# Mutating a nanobody against a response regulator receiver domain

The target is a response regulator receiver domain-containing protein from *Fulvimarina manganoxydans*.

Target sequence: MTQTKRLGVLVVESDPLLLLFASDAAADAGLIPYEARDSARALQILNQDERDDLGTIFVDTDLAERADGMDLAWTVHRLRPDIRIVVTSAGRTPDPKTMPPGCIYFGKPYNIYDLMSLLREAFSASAD

Starting nanobody, numbered sequentially along the chain: QVQLQESGGGLVQAGGSLRLSCAASGRISSNLVMGWFRQAPGKEREFVTAISMSSGRTNYADSVKGRFTISRDNAKNTAYLQMNSLKPEDTAVYYCAGNGYDPDNENRIITYWGQGTQVTVSS

Modelled complex:
Amino acid sequence: MTQTKRLGVLVVESDPLLLLFASDAAADAGLIPYEARDSARALQILNQDERDDLGTIFVDTDLAERADGMDLAWTVHRLRPDIRIVVTSAGRTPDPKTMPPGCIYFGKPYNIYDLMSLLREAFSASAD
Amino acid sequence: QVQLQESGGGLVQAGGSLRLSCAASGRISSNLVMGWFRQAPGKEREFVTAISMSSGRTNYADSVKGRFTISRDNAKNTAYLQMNSLKPEDTAVYYCAGNGYDPDNENRIITYWGQGTQVTVSS
């Protein structure tokens, strides 16, 4: 039997307006957003995903507790390699060597259409 | 491109209620997010609450959960903040804010700010 497609997108963003904006983009792309404003909440959601609902994580590397977003991305890469990782940040593009292999970088500021397209592509890749 | 018209502030006794309104006009995006931030004297501006105008999803700061309710009226492009059980520490200038995209600038996300309205809660 083929594995069921995972519609869940864990959106991790400390800016509350951007968090809601990105979550709406995920919903408009036909996905199911799960929201976290920090790494601790994101880890709680990951820990509660025993049914494998999550297929994608969209994480801001500049979370309120300084660089915790990239640490979270590496934790997901190590513990859930089945989850597609998208990393967003303001400022300079991170050195690819500091990012998990195969993750996608999506810099700020971003527009709604590019974000929806990115999330659809991440879902398609993870589902197959 | 988007203008935010705020109303509803004032003076109220502790335990009382106020309702704030924020009407958006101009080039309104289908993904508009609206909300409130507040700034008390000597403090930094802090997030209060937000609502997605398209989906109705909401976020609340922990300090206002259970006391404040944000709602929307899409026909008027207006968000409402019902503030109940007000406390002296809720005293602040309340700023309506909105995120959206700008079709004239490659649909990039921008934030719009209102002028602010004073809410004063006397003990």

Every structure and binding outcome here is a computed prediction, not a measurement.

## 1. N31Y/A50S/N59Y/G100A

In the nanobody's CDR1, N31 rests against target F21 and I112. A50 and N59 in CDR2 only graze the target, and G100 in CDR3 makes no consistent contact.

Predicted binding is about unchanged, so the starting design remains the reference, the best so far. Y31 adds target D24 and Y59 reaches target R37, but these extra contacts bring no net benefit.

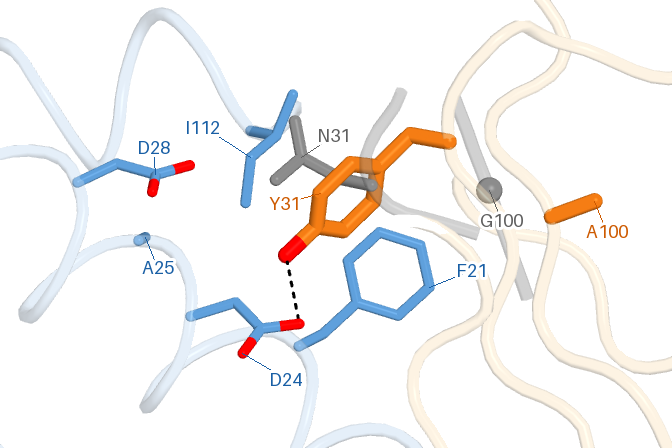
N31Y and G100A near target F21, D24 and I112, with old side chains gray, new ones orange and target residues blue. These views use one predicted model apiece and draw its polar contacts as dashes; only those that persist from model to model count as bonds in the text.

## 2. R108F/I109Y

Both mutations are in CDR3. R108 hydrogen-bonds to the backbone of target P109, while I109 lies against target L18, F21 and Y110.

The pair is expected to enhance affinity and becomes the reference. F108 covers target P109, Y110 and N111. Y109 keeps the isoleucine's partners, adds target P109 and forms a backbone hydrogen bond with target Y110. Nearby, binder N107 pairs with the backbone of target I112, and binder Y101 hydrogen-bonds to target Y113. CDR3 probably sits more snugly along this target loop.

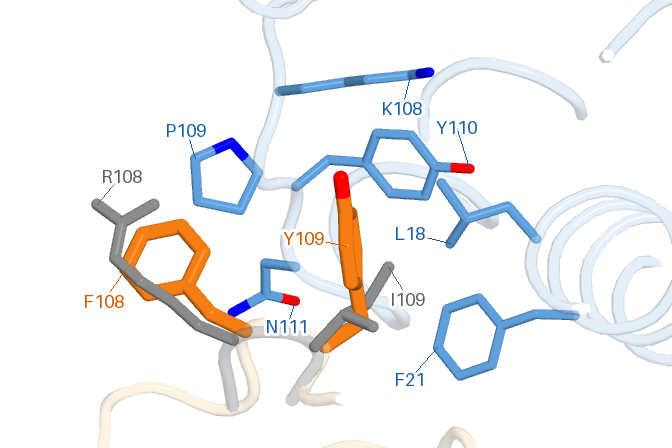
R108F and I109Y beside target L18, F21, P109, Y110 and N111.

## 3. V33A/Y101L

V33 in CDR1 touches target L17, L20 and F21. Y101 in CDR3 contacts target I112 and hydrogen-bonds to Y113.

This variant is predicted to diminish binding. A33 reaches only target L20, and L101 meets target F21 and I112 but loses the hydrogen bond. Reduced coverage of the hydrophobic helix is a plausible cost, though either mutation could be responsible.

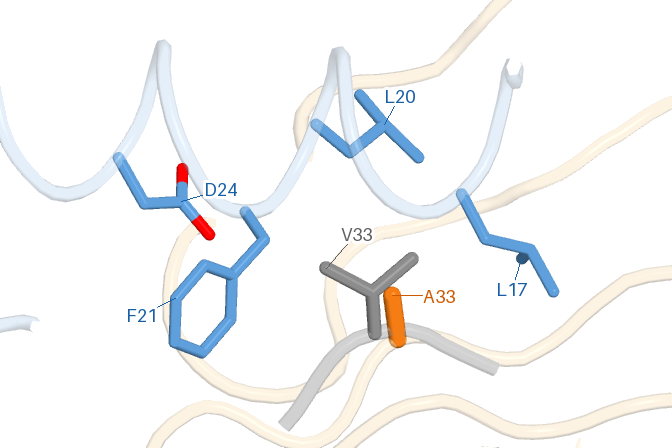
V33A facing target L17, L20 and F21.

## 4. N31R/S54K/N99V/F108M

N31 touches target F21 and I112, and S54 in CDR2 hydrogen-bonds to target D24. In CDR3, N99 sits against target L17 and F21, and F108 against target P109, Y110 and N111.

The combination is computed to be favorable and is carried forward. R31 and K54 both form salt bridges with target D28, and R31 also reaches M116. V99 adds target L18, while M108 keeps the phenylalanine's contacts. Positive charge beside an acidic residue and valine against a greasy patch both make chemical sense, but their contributions cannot be separated.

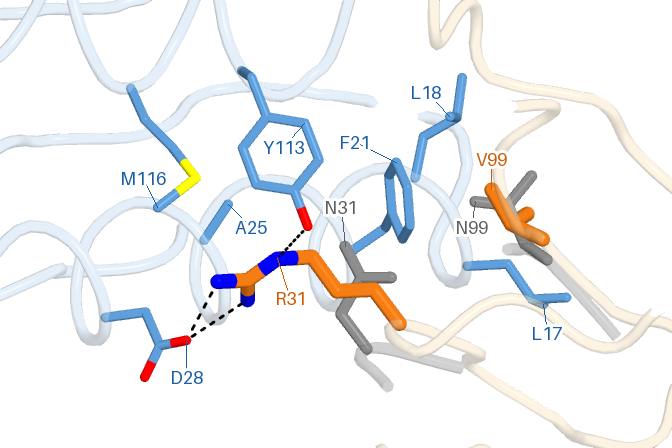
N31R and N99V with target L17, L18, F21, D28 and M116.

## 5. R31I/Y109E

R31 bridges to target D28 and touches M116. Y109 nestles among target L18, F21, K108, P109 and Y110.

The variant is less likely to bind, by the model. I31 has no lasting contact. E109 keeps the backbone bond but loses target L18 and K108, and binder S55 loses its hydrogen bond to target D24. A carboxylate probably suits the largely nonpolar site around binder 109 poorly.

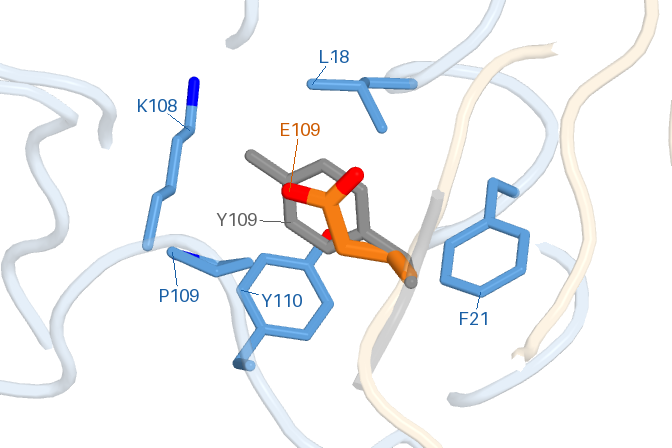
Y109E among target L18, F21, K108, P109 and Y110.

## 6. N107D/Y109I

N107 leans on target Y113 and pairs with the backbone of I112. Y109, anchored to the backbone of target Y110, reverts to its original isoleucine.

Expected affinity holds roughly steady, and the reference stays. Both backbone bonds survive, and I109 touches target F21, Y110, N111 and I112. An aliphatic side chain evidently can serve here, at least alongside D107.

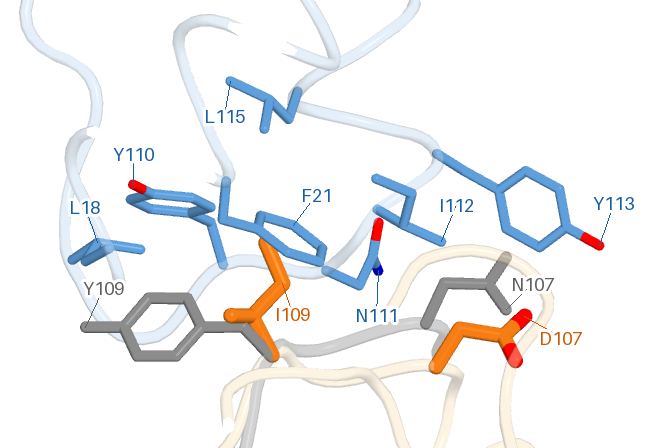
Y109I and N107D near target F21, Y110, N111 and I112.

## 7. V33S/S52R

V33 covers target L17, L20 and F21, while S52 in CDR2 hydrogen-bonds to target D24.

Predicted binding is sharply diminished. R52 makes a salt bridge with target D24, but S33 merely brushes the three hydrophobic residues. As with V33A, lost nonpolar contact is a likely culprit, although arginine may also be too bulky at 52.

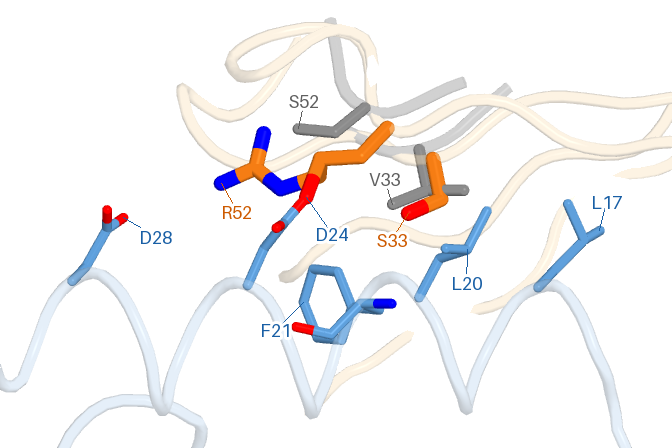
V33S and S52R opposite target L17, L20, F21 and D24.

## 8. T58A/G98S/G100R/Y109N

T58 in CDR2 has no regular target partner. In CDR3, G98 and G100 skim target L17 and F21 respectively, and Y109 spans target L18, F21 and the K108–Y110 loop.

These mutations are expected to reduce affinity greatly. N109 retains only target L18 and loses the backbone bond, while A58, S98 and R100 add nothing. The lost anchor may explain much of this, though replacing two glycines could also strain CDR3.

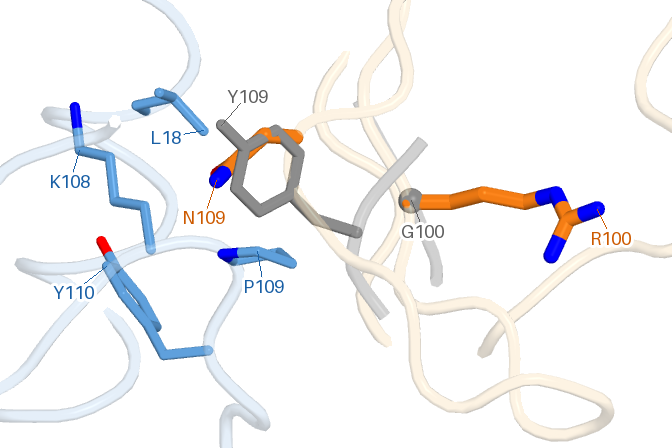
Y109N and G100R near target L18, P109 and Y110, with the old binder laid onto the new pose.

## 9. T58N/Y109G

T58 lies outside the steady contacts, whereas Y109 meets target L18, F21 and K108–Y110.

The result is computed to be unfavorable. N58 just grazes target L20. G109 preserves the backbone bond to target Y110 but gives up all the tyrosine's packing, suggesting that this bond alone is not enough.

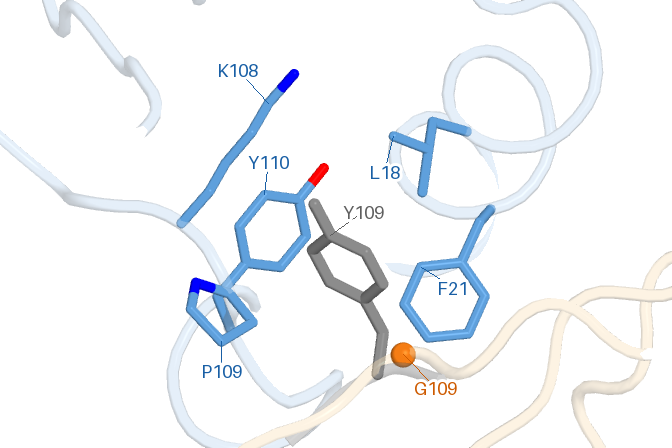
Y109G beside target L18, F21, P109 and Y110.

## 10. R31E/S52A/G98R/Y109D

R31 pairs with target D28, S52 bonds to target D24, G98 skims target L17, and Y109 fills the site beside target F21 and Y110.

By the model, this variant is less likely to bind. E31 trades its salt bridge for a hydrogen bond to target Y113. A52 cannot offer target D24 a hydroxyl, R98 still only skims L17, and D109 keeps just target L18. Several losses coincide, but the pattern at 109 again argues against polar side chains.

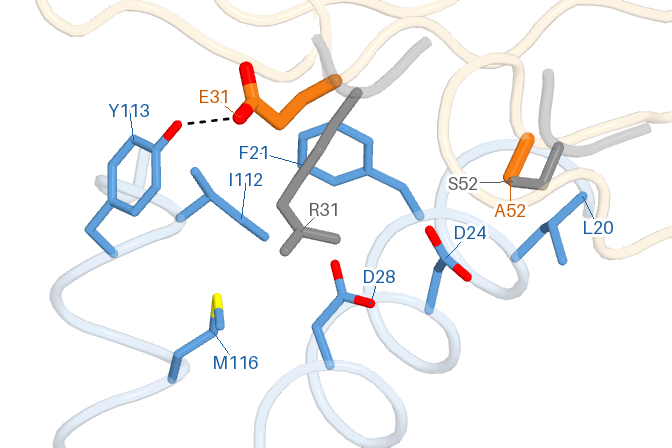
R31E and S52A near target L20, D24, D28 and Y113.

## 11. R31F/Y109W

Large aromatics replace R31, which contacts target D28 and M116, and Y109, which sits between target L18, F21 and K108–Y110.

A large reduction in affinity is expected. F31 finds no stable partner. W109 still touches target L18, F21 and Y110 but loses K108 and P109, and binder V99 comes away from target L18 and F21. Tryptophan may be too big, displacing its neighbors.

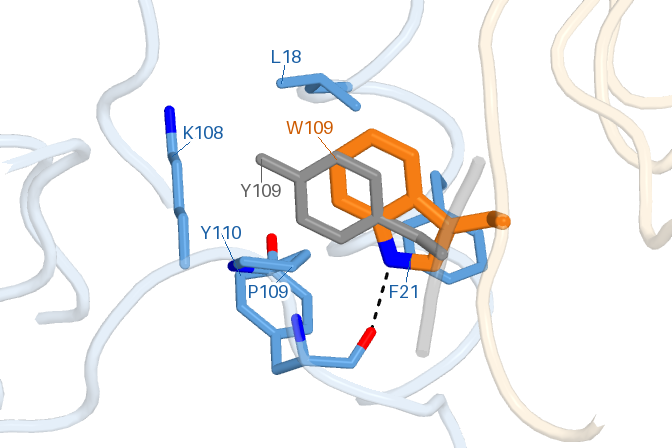
Y109W against target L18, F21 and Y110.

## 12. A50S/N59M

In the current reference, A50 touches target L17 and N59 hydrogen-bonds to target E35.

The model finds binding about equally likely, so neither mutation is kept. S50 makes only glancing contacts, and M59 swaps the hydrogen bond for contact with target L19. This edge of the interface appears tolerant.

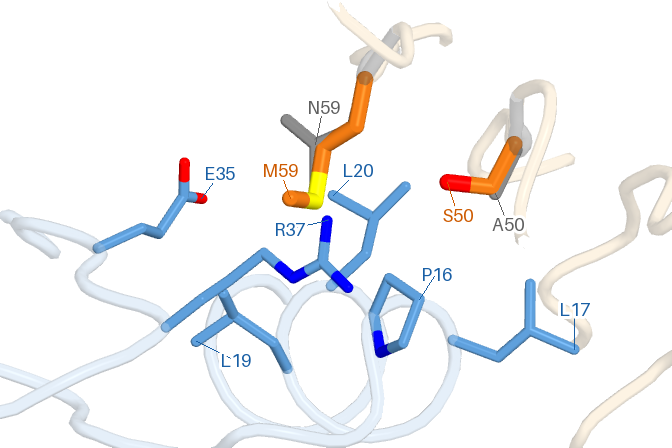
A50S and N59M near target L17, L19 and E35.

## 13. R31D/Y101R

R31 forms its salt bridge with target D28, and Y101 lies along target I112 and Y113, hydrogen-bonding to the latter.

The pair is computed to be roughly neutral and is not adopted. R101 reproduces the tyrosine's contacts, while D31 touches target F21. Even a charge reversal at 31 is tolerated here, so that salt bridge seems dispensable, unless R101 compensates.

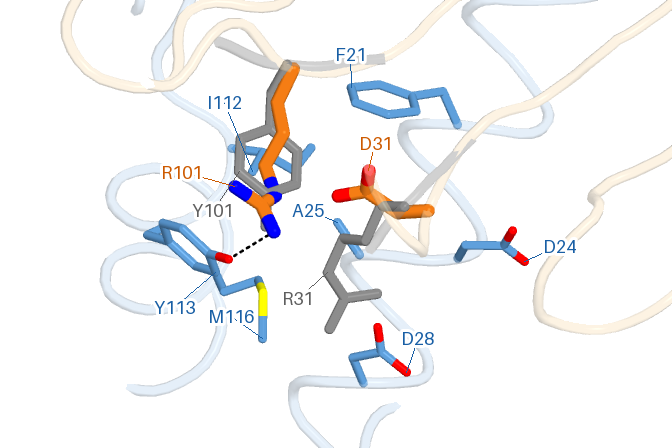
R31D and Y101R with target F21, D28, I112 and Y113.

## 14. Y101F/Y109F

Each tyrosine loses its hydroxyl. Y101 hydrogen-bonds to target Y113, and Y109 contacts target L18, F21 and K108–Y110.

Predicted binding barely moves, leaving the reference in place. F109 keeps every contact, and F101 loses the hydrogen bond but adds target F21. Neither hydroxyl appears essential.

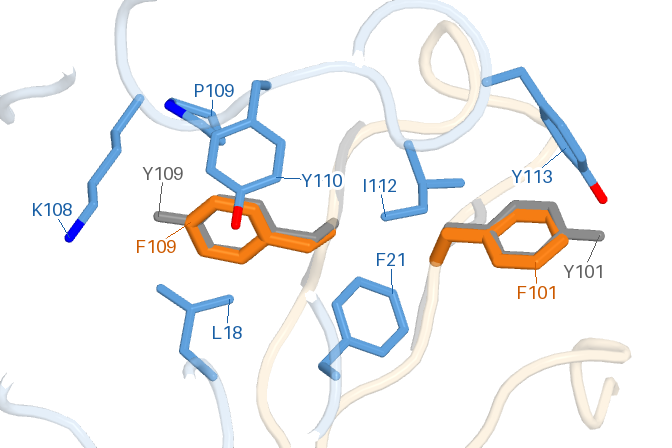
Y101F and Y109F beside target L18, F21, Y110, I112 and Y113.

## 15. R31D/G100Q/Y101R/N107D

R31 bridges to target D28, G100 skims target F21, Y101 bonds to target Y113, and N107 pairs with the backbone of target I112.

Together these mutations are predicted to diminish binding. R101 now touches only target I112, and binder E106 and Y109 lose backbone hydrogen bonds to target N111 and Y110. The other three mutations appeared in neutral variants, so G100Q may distort CDR3, or individually mild changes may combine badly.

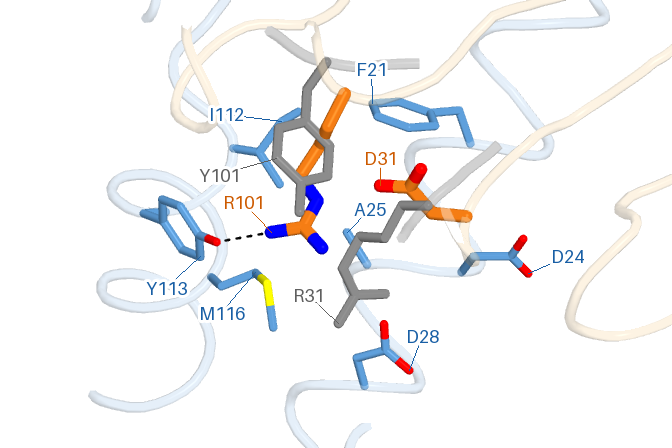
R31D and Y101R near target F21, D28, I112 and Y113.

## 16. S52N/G98Q

S52 hydrogen-bonds to target D24, while G98 lightly touches target L17.

This variant is expected to reduce affinity. N52 contacts target D24 without the hydrogen bond, Q98 gains nothing, and binder V99 loses target L18. Both positions may favor their small original residues, though neither is ever changed alone.

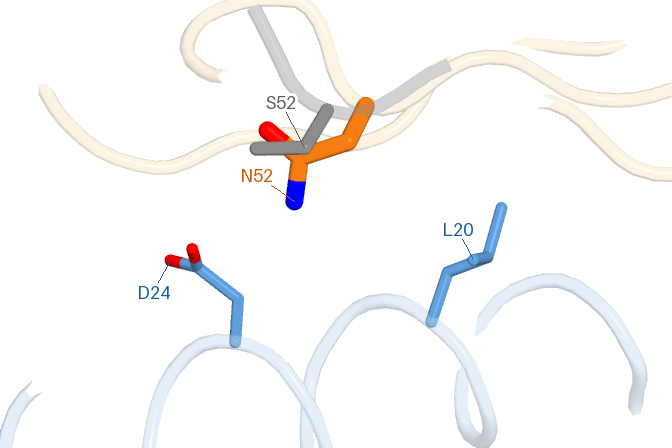
S52N next to target L20 and D24.

## 17. A50L/M108S

A50 sits against target L17, and M108 stretches over target P109, Y110 and N111.

The pair is predicted to boost binding and becomes the reference. L50 reaches target P16 as well as L17, and binder R31 gains a salt bridge with target D24. S108 retains only target P109, so bulk there seems unnecessary. Leucine may fill spare space beside the helix, though the contacts do not show which mutation matters more.

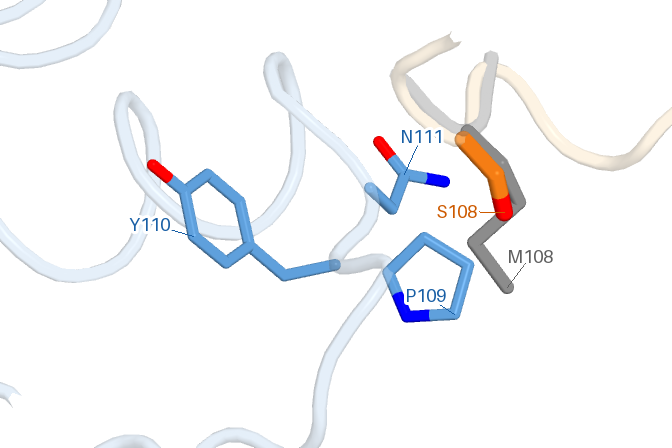
M108S beside target P109, Y110 and N111.

## 18. L50Y/Y101F

L50 touches target P16 and L17, and Y101 hydrogen-bonds to target Y113.

The changes are computed to be unfavorable. Y50 adds target L20, but binder R31 loses its bridge to target D24 and binder N59 its bond to target E35. F101 again lacks the hydrogen bond, which was tolerated in variant 14, so an oversized tyrosine at 50 is the likelier cause.

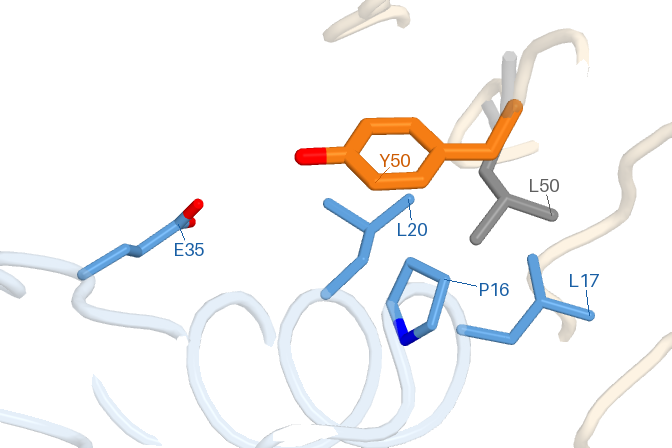
L50Y among target P16, L17, L20 and E35.

## The final design

The best design is variant 17, carrying N31R/A50L/S54K/N99V/R108S/I109Y relative to the start. By the model, it is far more likely to bind than the starting nanobody, and its interface is predicted with confidence.

Final sequence: QVQLQESGGGLVQAGGSLRLSCAASGRISSRLVMGWFRQAPGKEREFVTLISMKSGRTNYADSVKGRFTISRDNAKNTAYLQMNSLKPEDTAVYYCAGVGYDPDNENSYITYWGQGTQVTVSS

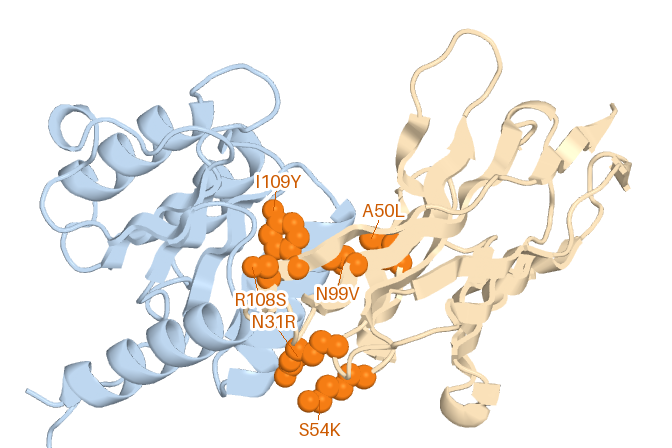
The final complex, with the target pale blue, the binder pale orange and side chains that differ from the start as orange spheres.

## What this target wants

The predictions favor nonpolar cover for target P16, L17, L20 and F21. Valines at binder 33 and 99 and leucine at 50 supply it, alongside framework F37 and F47.

They also favor a CDR3 that follows target P109–Y113, with backbone hydrogen bonds involving binder 106, 107 and 109. Position 109 does best with tyrosine, phenylalanine or isoleucine, reaching toward target F21 and Y110. Position 108 can be small, and 101 accepts tyrosine, phenylalanine or, in one combination, arginine.

Target D24 and D28 suit hydrogen-bond donors and positive charges: binder S52, S55, R31, K54 and R57. The charge at 31 appears negotiable.

Since mutations always came in groups, the cautions are inferences. The predictions argue against shrinking binder V33, replacing S52 or G98, putting long side chains at 100, enlarging 50 to tyrosine, and giving 109 a glycine, a tryptophan or a short polar or acidic side chain.